# Fitting a nanobody to an SbsA Ig-like domain-containing protein

The starting design is a nanobody that leans on its CDR3 loop to meet its target, an SbsA Ig-like domain-containing protein from Mucorineae.

Target sequence, possibly one domain of the protein: MDDFEIAKMYVAELNSAAPVTSNSQGQIVFPTPNTTWYVGERVNVTFNEGVPDETVAIFFFNKTDTLAGGPMNRTSFAFAVPPSAISVPENGTSLLLAVRRQNRYLQTVDSVVMHVVAHAP

Starting nanobody: QVQLQESGGGLVQAGGSLRLSCTASGRISNIKVRGWFRQAPGKDREFVAAIHLSTGRTDNAGSVKGRFTISRDNAKNTVYLQMNSLKPEDTAVYYCAAGVFFALKREELWGYWGQGTQVTVSS

The predicted pose of the binder on its target:
Amino acid sequence: MDDFEIAKMYVAELNSAAPVTSNSQGQIVFPTPNTTWYVGERVNVTFNEGVPDETVAIFFFNKTDTLAGGPMNRTSFAFAVPPSAISVPENGTSLLLAVRRQNRYLQTVDSVVMHVVAHAP
Amino acid sequence: QVQLQESGGGLVQAGGSLRLSCTASGRISNIKVRGWFRQAPGKDREFVAAIHLSTGRTDNAGSVKGRFTISRDNAKNTVYLQMNSLKPEDTAVYYCAAGVFFALKREELWGYWGQGTQVTVSS
Repeated sequence: MDDFEIAKMYVAELNSAAPVTSNSQGQIVFPTPNTTWYVGERVNVTFNEGVPDETVAIFFFNKTDTLAGGPMNRTSFAFAVPPSAISVPENGTSLLLAVRRQNRYLQTVDSVVMHVVAHAP
Repeated sequence: QVQLQESGGGLVQAGGSLRLSCTASGRISNIKVRGWFRQAPGKDREFVAAIHLSTGRTDNAGSVKGRFTISRDNAKNTVYLQMNSLKPEDTAVYYCAAGVFFALKREELWGYWGQGTQVTVSS
């Protein structure tokens, strides 16, 4: 099961009536909830500690571009915000996801609600 | 991170019963589901049963429905598999597992696994 299928199930679980604890930023310390990123900006996704046996894939829900990822022996993953990451609808929100695996086994999904806009003011 | 320890396996005659236990320790606050898989020699690991820790909802594979019951004791961070009416085809290594999604039968969606306990059902 690929990361995008896992993301769909994660969001479905979030939207069920029960899971108050499923809204977890987990180990993500940056971006914080409601952070705004601008297209072309170089940004980081930062975790509170490394987990050497894990790998991560970082992307926005309902988008197919992986923004960053790799072994979690590092805590921070830098990239330039692509135009494809712009929130839909305009001035809406996006869900940033970090799908974390050990080998091929899913460990957890961390998430942050935030904004991506085309131009800095 | 999360450690899982099975116990209760062994040799039993067909028609008999066993109760498996699995205790979790470590960083368990993110775990939402516990379950059991089994692997017979020369076969793929297969789903047996799962329980959602907050609601108590369960799911059982068709081959064990009515014979096996999964249960939990959240205070002890322990799940159990009560296996009744055992058959020789139930012979396998039984693994407890923990994950973040309920009702998923694919082993790769379960992030944490025990070492396994052997169950052997003699004819």

Numbering is sequential along each chain, with no antibody scheme, and residues are the nanobody's unless marked as the target's. E108 and G111 form backbone hydrogen bonds with L106 in a target strand. F101 and L109 cover a hydrophobic patch by a target helix, while E107 and CDR1's R27 form salt bridges with target R104 and E49, respectively.

The structures, and every verdict on whether binding rises, falls or holds, are computed rather than measured. Each mutant is built from and compared with the baseline, the best design so far.

## CDR3 along the target strand

Problem: Do R27H, R106V and G111Y do anything to binding at all?

Solution: Yes, they greatly weaken predicted binding, leaving no reliable pose. G111 lies against target L106 and Q107, where a tyrosine ring may not fit, though the lost arginines could also matter.

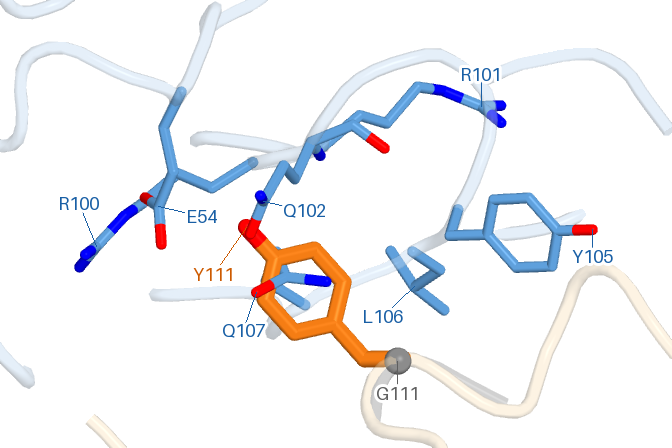
G111Y laid onto the baseline pose near target Y105, L106 and Q107, with the old side chain gray, the new one orange and target residues blue. Throughout, dashed lines are the polar contacts of just the one model drawn; the text counts only contacts that most of the models share.

Problem: Any binding benefit from N30F, E107V and W110R?

Solution: None. They are a large predicted liability, with no trustworthy complex. N30 and W110 only graze the target, so suspicion falls on position 107, where valine cannot keep glutamate's bonds to target R104 and Y105.

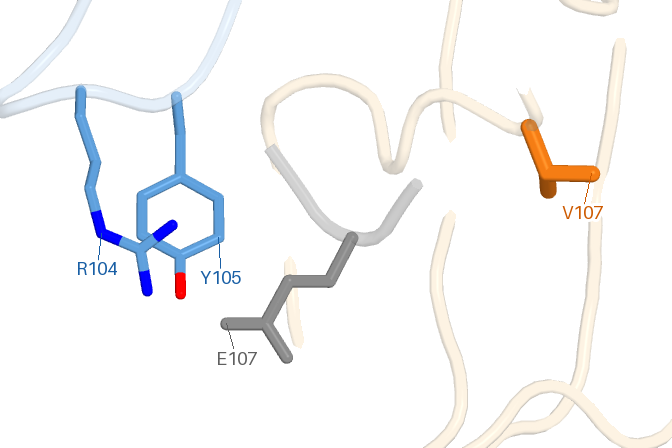
E107V laid onto the baseline pose beside target R104 and Y105.

Problem: Any binding penalty from F101P, E107D and G111T?

Solution: Yes, a heavy predicted penalty, and the pose becomes uncertain. Proline removes the ring covering target I6, M9, Y10 and L106. Aspartate may fall short of target R104, and threonine may crowd the strand.

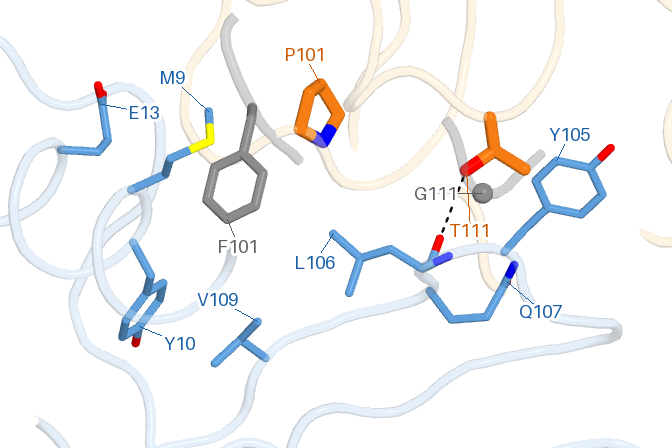
F101P and G111T with target M9, Y10, L106 and Q107.

Problem: Do R27E and E108P affect binding?

Solution: Yes, predicted binding drops sharply, with no convincing fit. R27E reverses the charge facing target E49, while proline lacks both the amide hydrogen and the flexibility that position 108 may need to pair with target L106.

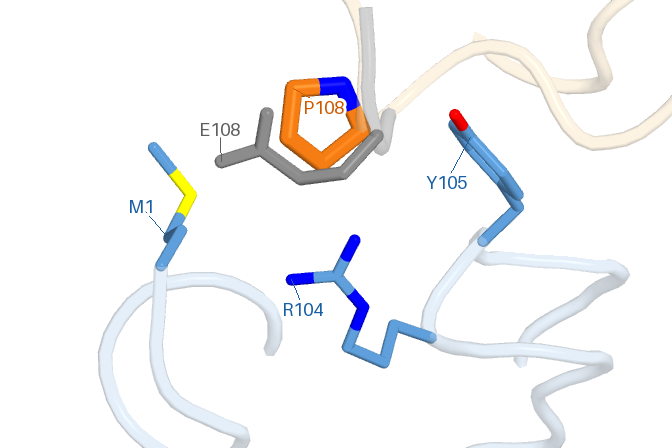
E108P with target M1, R104 and Y105.

## CDR1 and the helix face

Problem: Any benefit from N30R, F102A and W110F?

Solution: Yes, a predicted benefit, and this mutant becomes the baseline. Where N30 brushes target T108, the longer, positive R30 forms a salt bridge with target D110 and a hydrogen bond to target V109's backbone. Target E13 gains bonds to A102's backbone and to K32, perhaps because the bulky ring is gone. F110 stays peripheral, framework R45 reaches target Y105, and L104 leaves target M9. No single mutation can claim the gain.

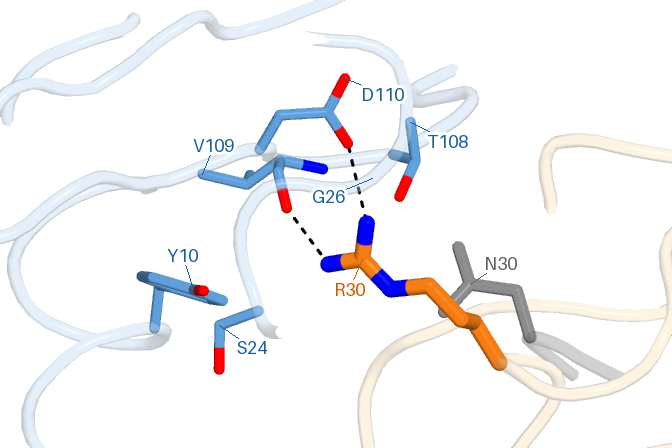
N30R with target T108, V109 and D110.

Problem: Any penalty from V33A, F101L and A103R?

Solution: None; they are a predicted bonus, and all carry forward. L101 gives up target I6 but retains target M9, Y10, E13 and L106, while L109 picks up target I6. R103 rests on target M9, which alanine hardly reaches, and A33 makes no lasting contact. E108 gains a salt bridge to target R104 as R27 loses its own, suggesting that the loops resettle together.

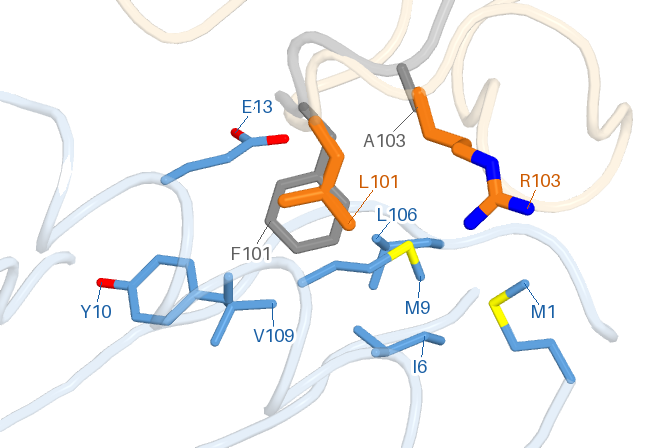
F101L and A103R with target I6, M9, Y10 and E13.

Problem: Do L101H and E107W change binding at all?

Solution: Yes, modelled binding is far weaker, with no dependable pose. Histidine brings polarity to a largely hydrophobic patch, and tryptophan cannot form the salt bridge with target R104. Either could be responsible.

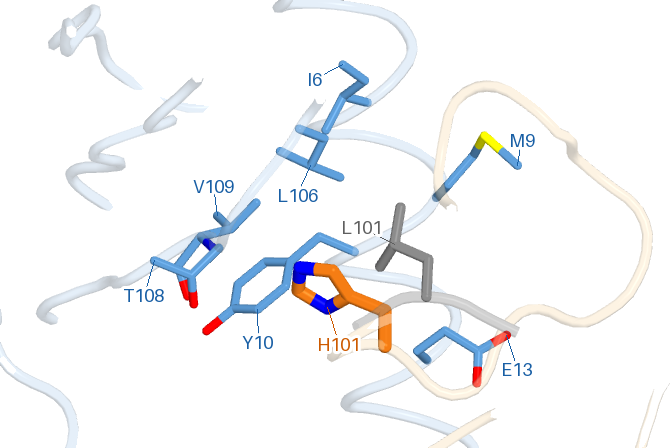
L101H with target M9, Y10, E13 and L106.

Problem: Any binding benefit from R30G, I31T and R103S?

Solution: No predicted benefit and no harm, so the baseline stays. G30 loses all of arginine's bonds, position 31 has no steady contact either way, and S103 only skims target M9 and E13. A102 gains packing against target E13, which may compensate, but neither arginine appears essential.

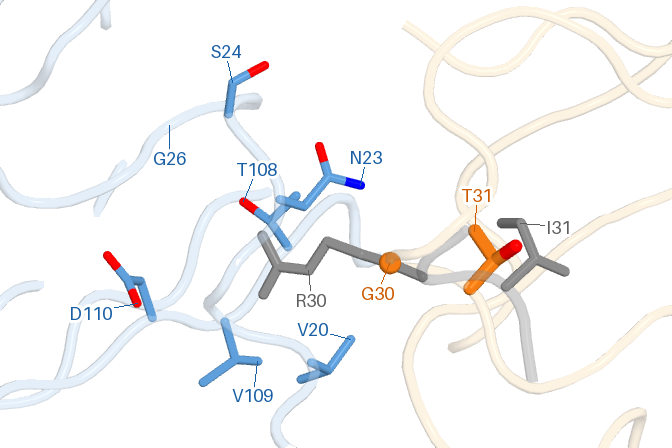
R30G and I31T with target T108, V109 and D110.

## Between helix and strand

Problem: Any binding penalty from E108N, L109V and Y112R?

Solution: Yes, a predicted penalty. N108 keeps the backbone pairing but, being neutral, loses the salt bridge to target R104. The shorter V109 trades target I6 and M9 for target L106, and R112 gives up tyrosine's hold on target Q107. Backbone pairing apparently needs side-chain support.

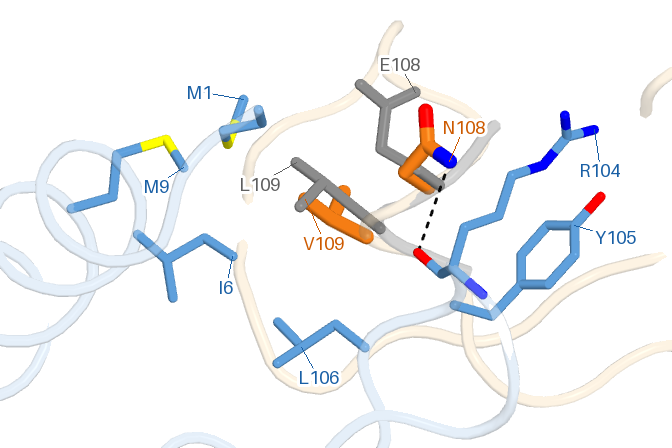
E108N and L109V with target M1, I6, R104 and L106.

Problem: Do R30F, L101F and R106N do anything to binding?

Solution: Yes, they are predicted to weaken it. F30 swaps polar bonds for contact with target Q25, and N106 scarcely reaches target M1. F101 adds target I6 and V109, but L109 loses target I6, so the larger ring may simply displace a neighbour.

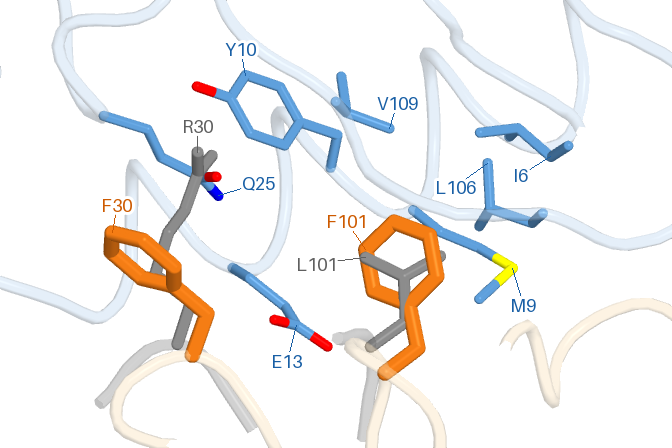
L101F and R30F with target I6, M9, Y10 and Q25.

Problem: Any benefit from L101Y, R106S and L109A?

Solution: None. They are a severe predicted liability, and no credible pose emerges. Shrinking positions 106 and 109 probably uncovers target M1, I6 and M9, while tyrosine adds a hydroxyl that may be costly to bury.

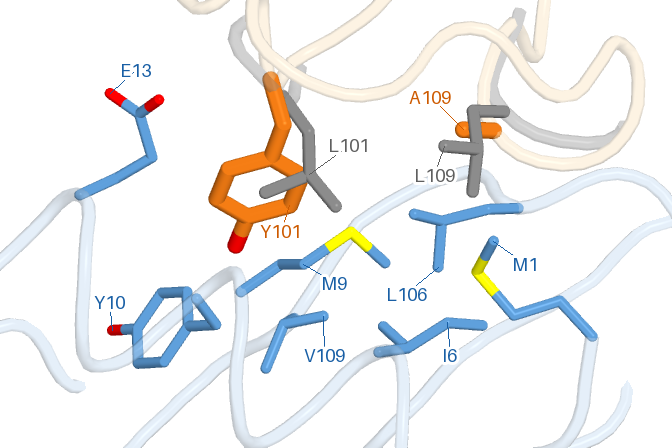
L101Y and L109A with target M1, I6, M9 and Y10.

## The strand edge and its neighbours

Problem: Any penalty from L101I and G111F?

Solution: Yes, a large predicted one, with the nanobody's placement unresolved. Isoleucine keeps leucine's size, although it branches differently. The likelier culprit is the ring at 111, where glycine allows a close approach to target L106 and Q107.

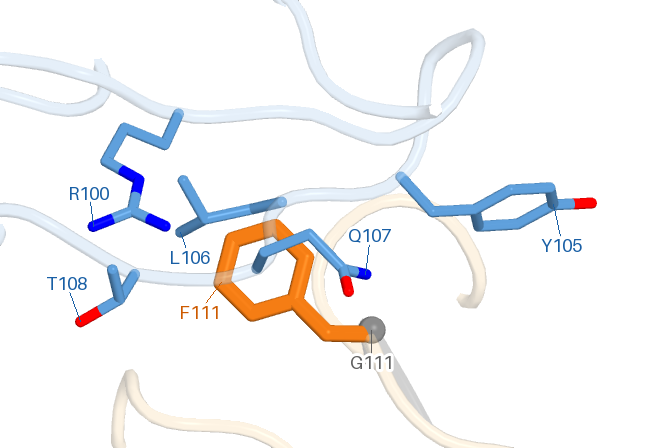
G111F laid onto the baseline pose near target Y105, L106 and Q107.

Problem: Do R30T, K32H and G111S affect binding at all?

Solution: Yes, computed binding falls steeply, without a reliable pose. R30 has already looked dispensable, so the likelier costs are losing K32's salt bridge to target E13 and adding even a small side chain at 111.

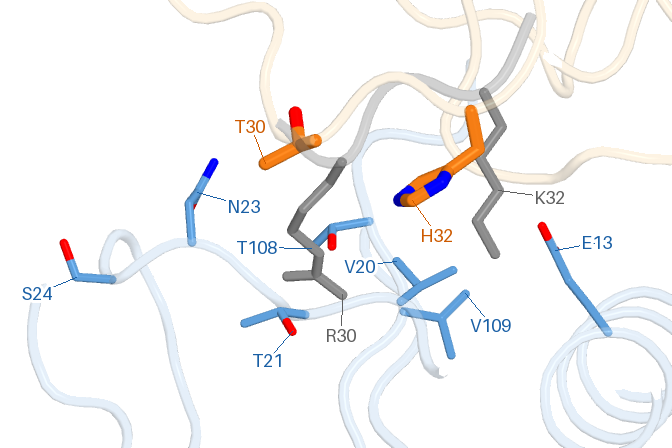
R30T and K32H with target E13, T108 and V109.

Problem: Any binding benefit from V100T, L101Y and G111W?

Solution: None. The predicted liability is large and the pose uncertain. Threonine adds polarity where V100 nestles against target L106, Q107 and T108, and both new aromatic side chains may crowd the interface.

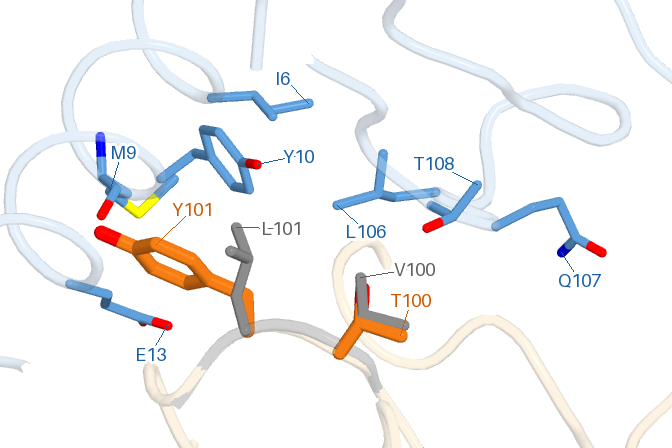
L101Y and V100T laid onto the baseline pose near target Y10, L106 and T108.

Problem: Any binding penalty from R30Y, L109F and Y112P?

Solution: Yes, a steep predicted penalty, with no convincing complex. Proline may distort the backbone beside G111 and undo Y112's contacts with target Q107. F109 may overfill leucine's space, and Y30 has no charge for target D110.

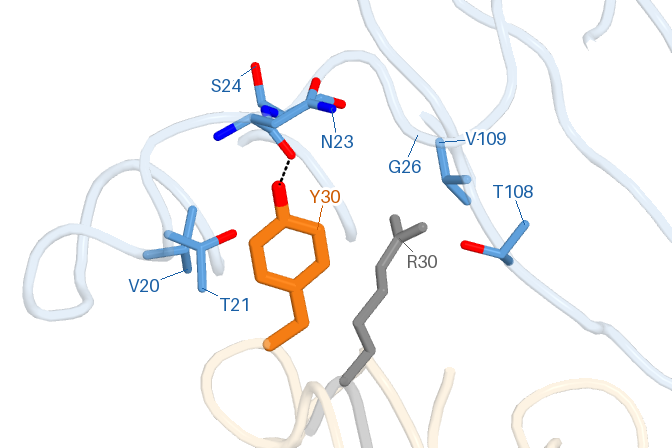
R30Y with target N23, S24, T108 and V109.

## Around the target's first residue

Problem: Do L109N and F110Y do anything to binding?

Solution: Yes, they weaken it in the prediction. Polar N109 lets go of target M1, I6 and M9, while Y110 remains as peripheral as phenylalanine, which points to the lost leucine. L101 gains target I6, but it and A102 lose target E13, and R106 loses target M1.

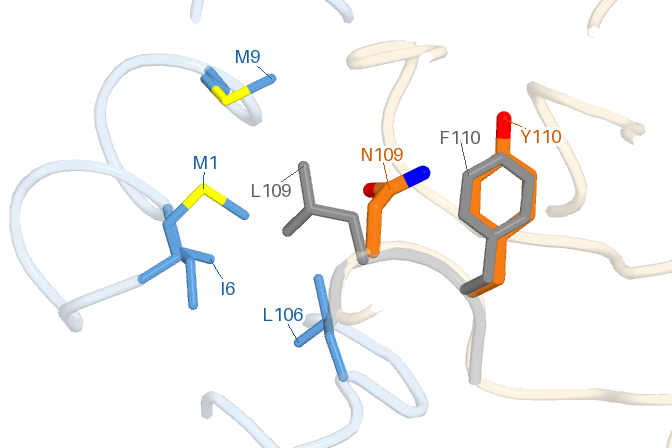
L109N and F110Y with target M1, I6, M9 and L106.

Problem: Any binding benefit from T55S and R106I?

Solution: Yes, a predicted benefit, and both are kept. Position 55 in CDR2 has no steady contact before or after, and I106 rests on target M1 just as arginine does. A hydrophobic side chain may suit methionine better, but the contacts alone don't explain the gain.

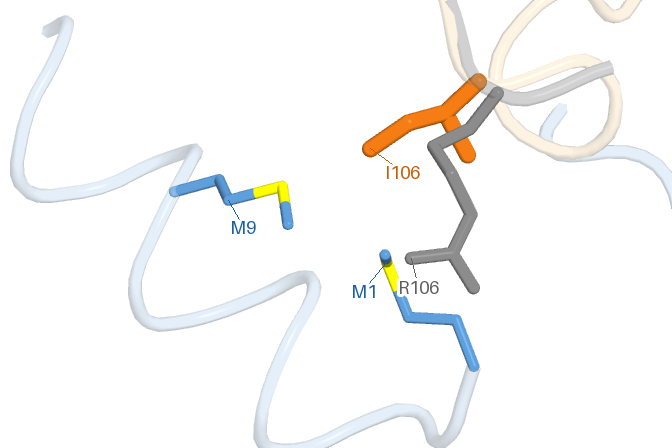
R106I with target M1 and M9.

## The whole interface

That last mutant is the best overall, with far better predicted binding than the start. It carries N30R, V33A, T55S, F101L, F102A, A103R, R106I and W110F.

Final nanobody: QVQLQESGGGLVQAGGSLRLSCTASGRISRIKARGWFRQAPGKDREFVAAIHLSSGRTDNAGSVKGRFTISRDNAKNTVYLQMNSLKPEDTAVYYCAAGVLARLKIEELFGYWGQGTQVTVSS

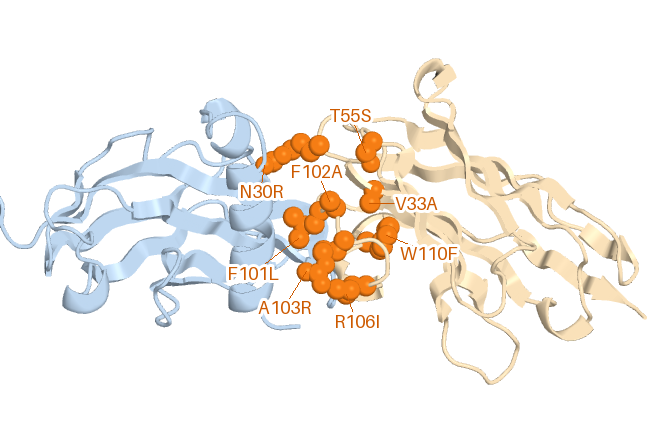
The final complex, with the target pale blue, the nanobody pale orange and side chains that differ from the start as orange spheres.

What does this target want? Every mutation comes with others, so each preference is an inference. The predictions favor a CDR3 that pairs with the target strand through the backbones of E108 and G111. Glutamates at 107 and 108 suit target R104, while V100 and Y112 lie against target Q107.

On the hydrophobic patch formed by target M1, I6, M9, Y10 and L106, the predictions favor medium aliphatic side chains: leucine at 101 and 109, and isoleucine at 106. Positive K32 and R30 complement target E13 and D110, although R30 looks optional.

They argue against any side chain at 111, replacing E107, proline at 101, 108 or 112, polar residues at 101, and smaller, bulkier or polar residues at 109.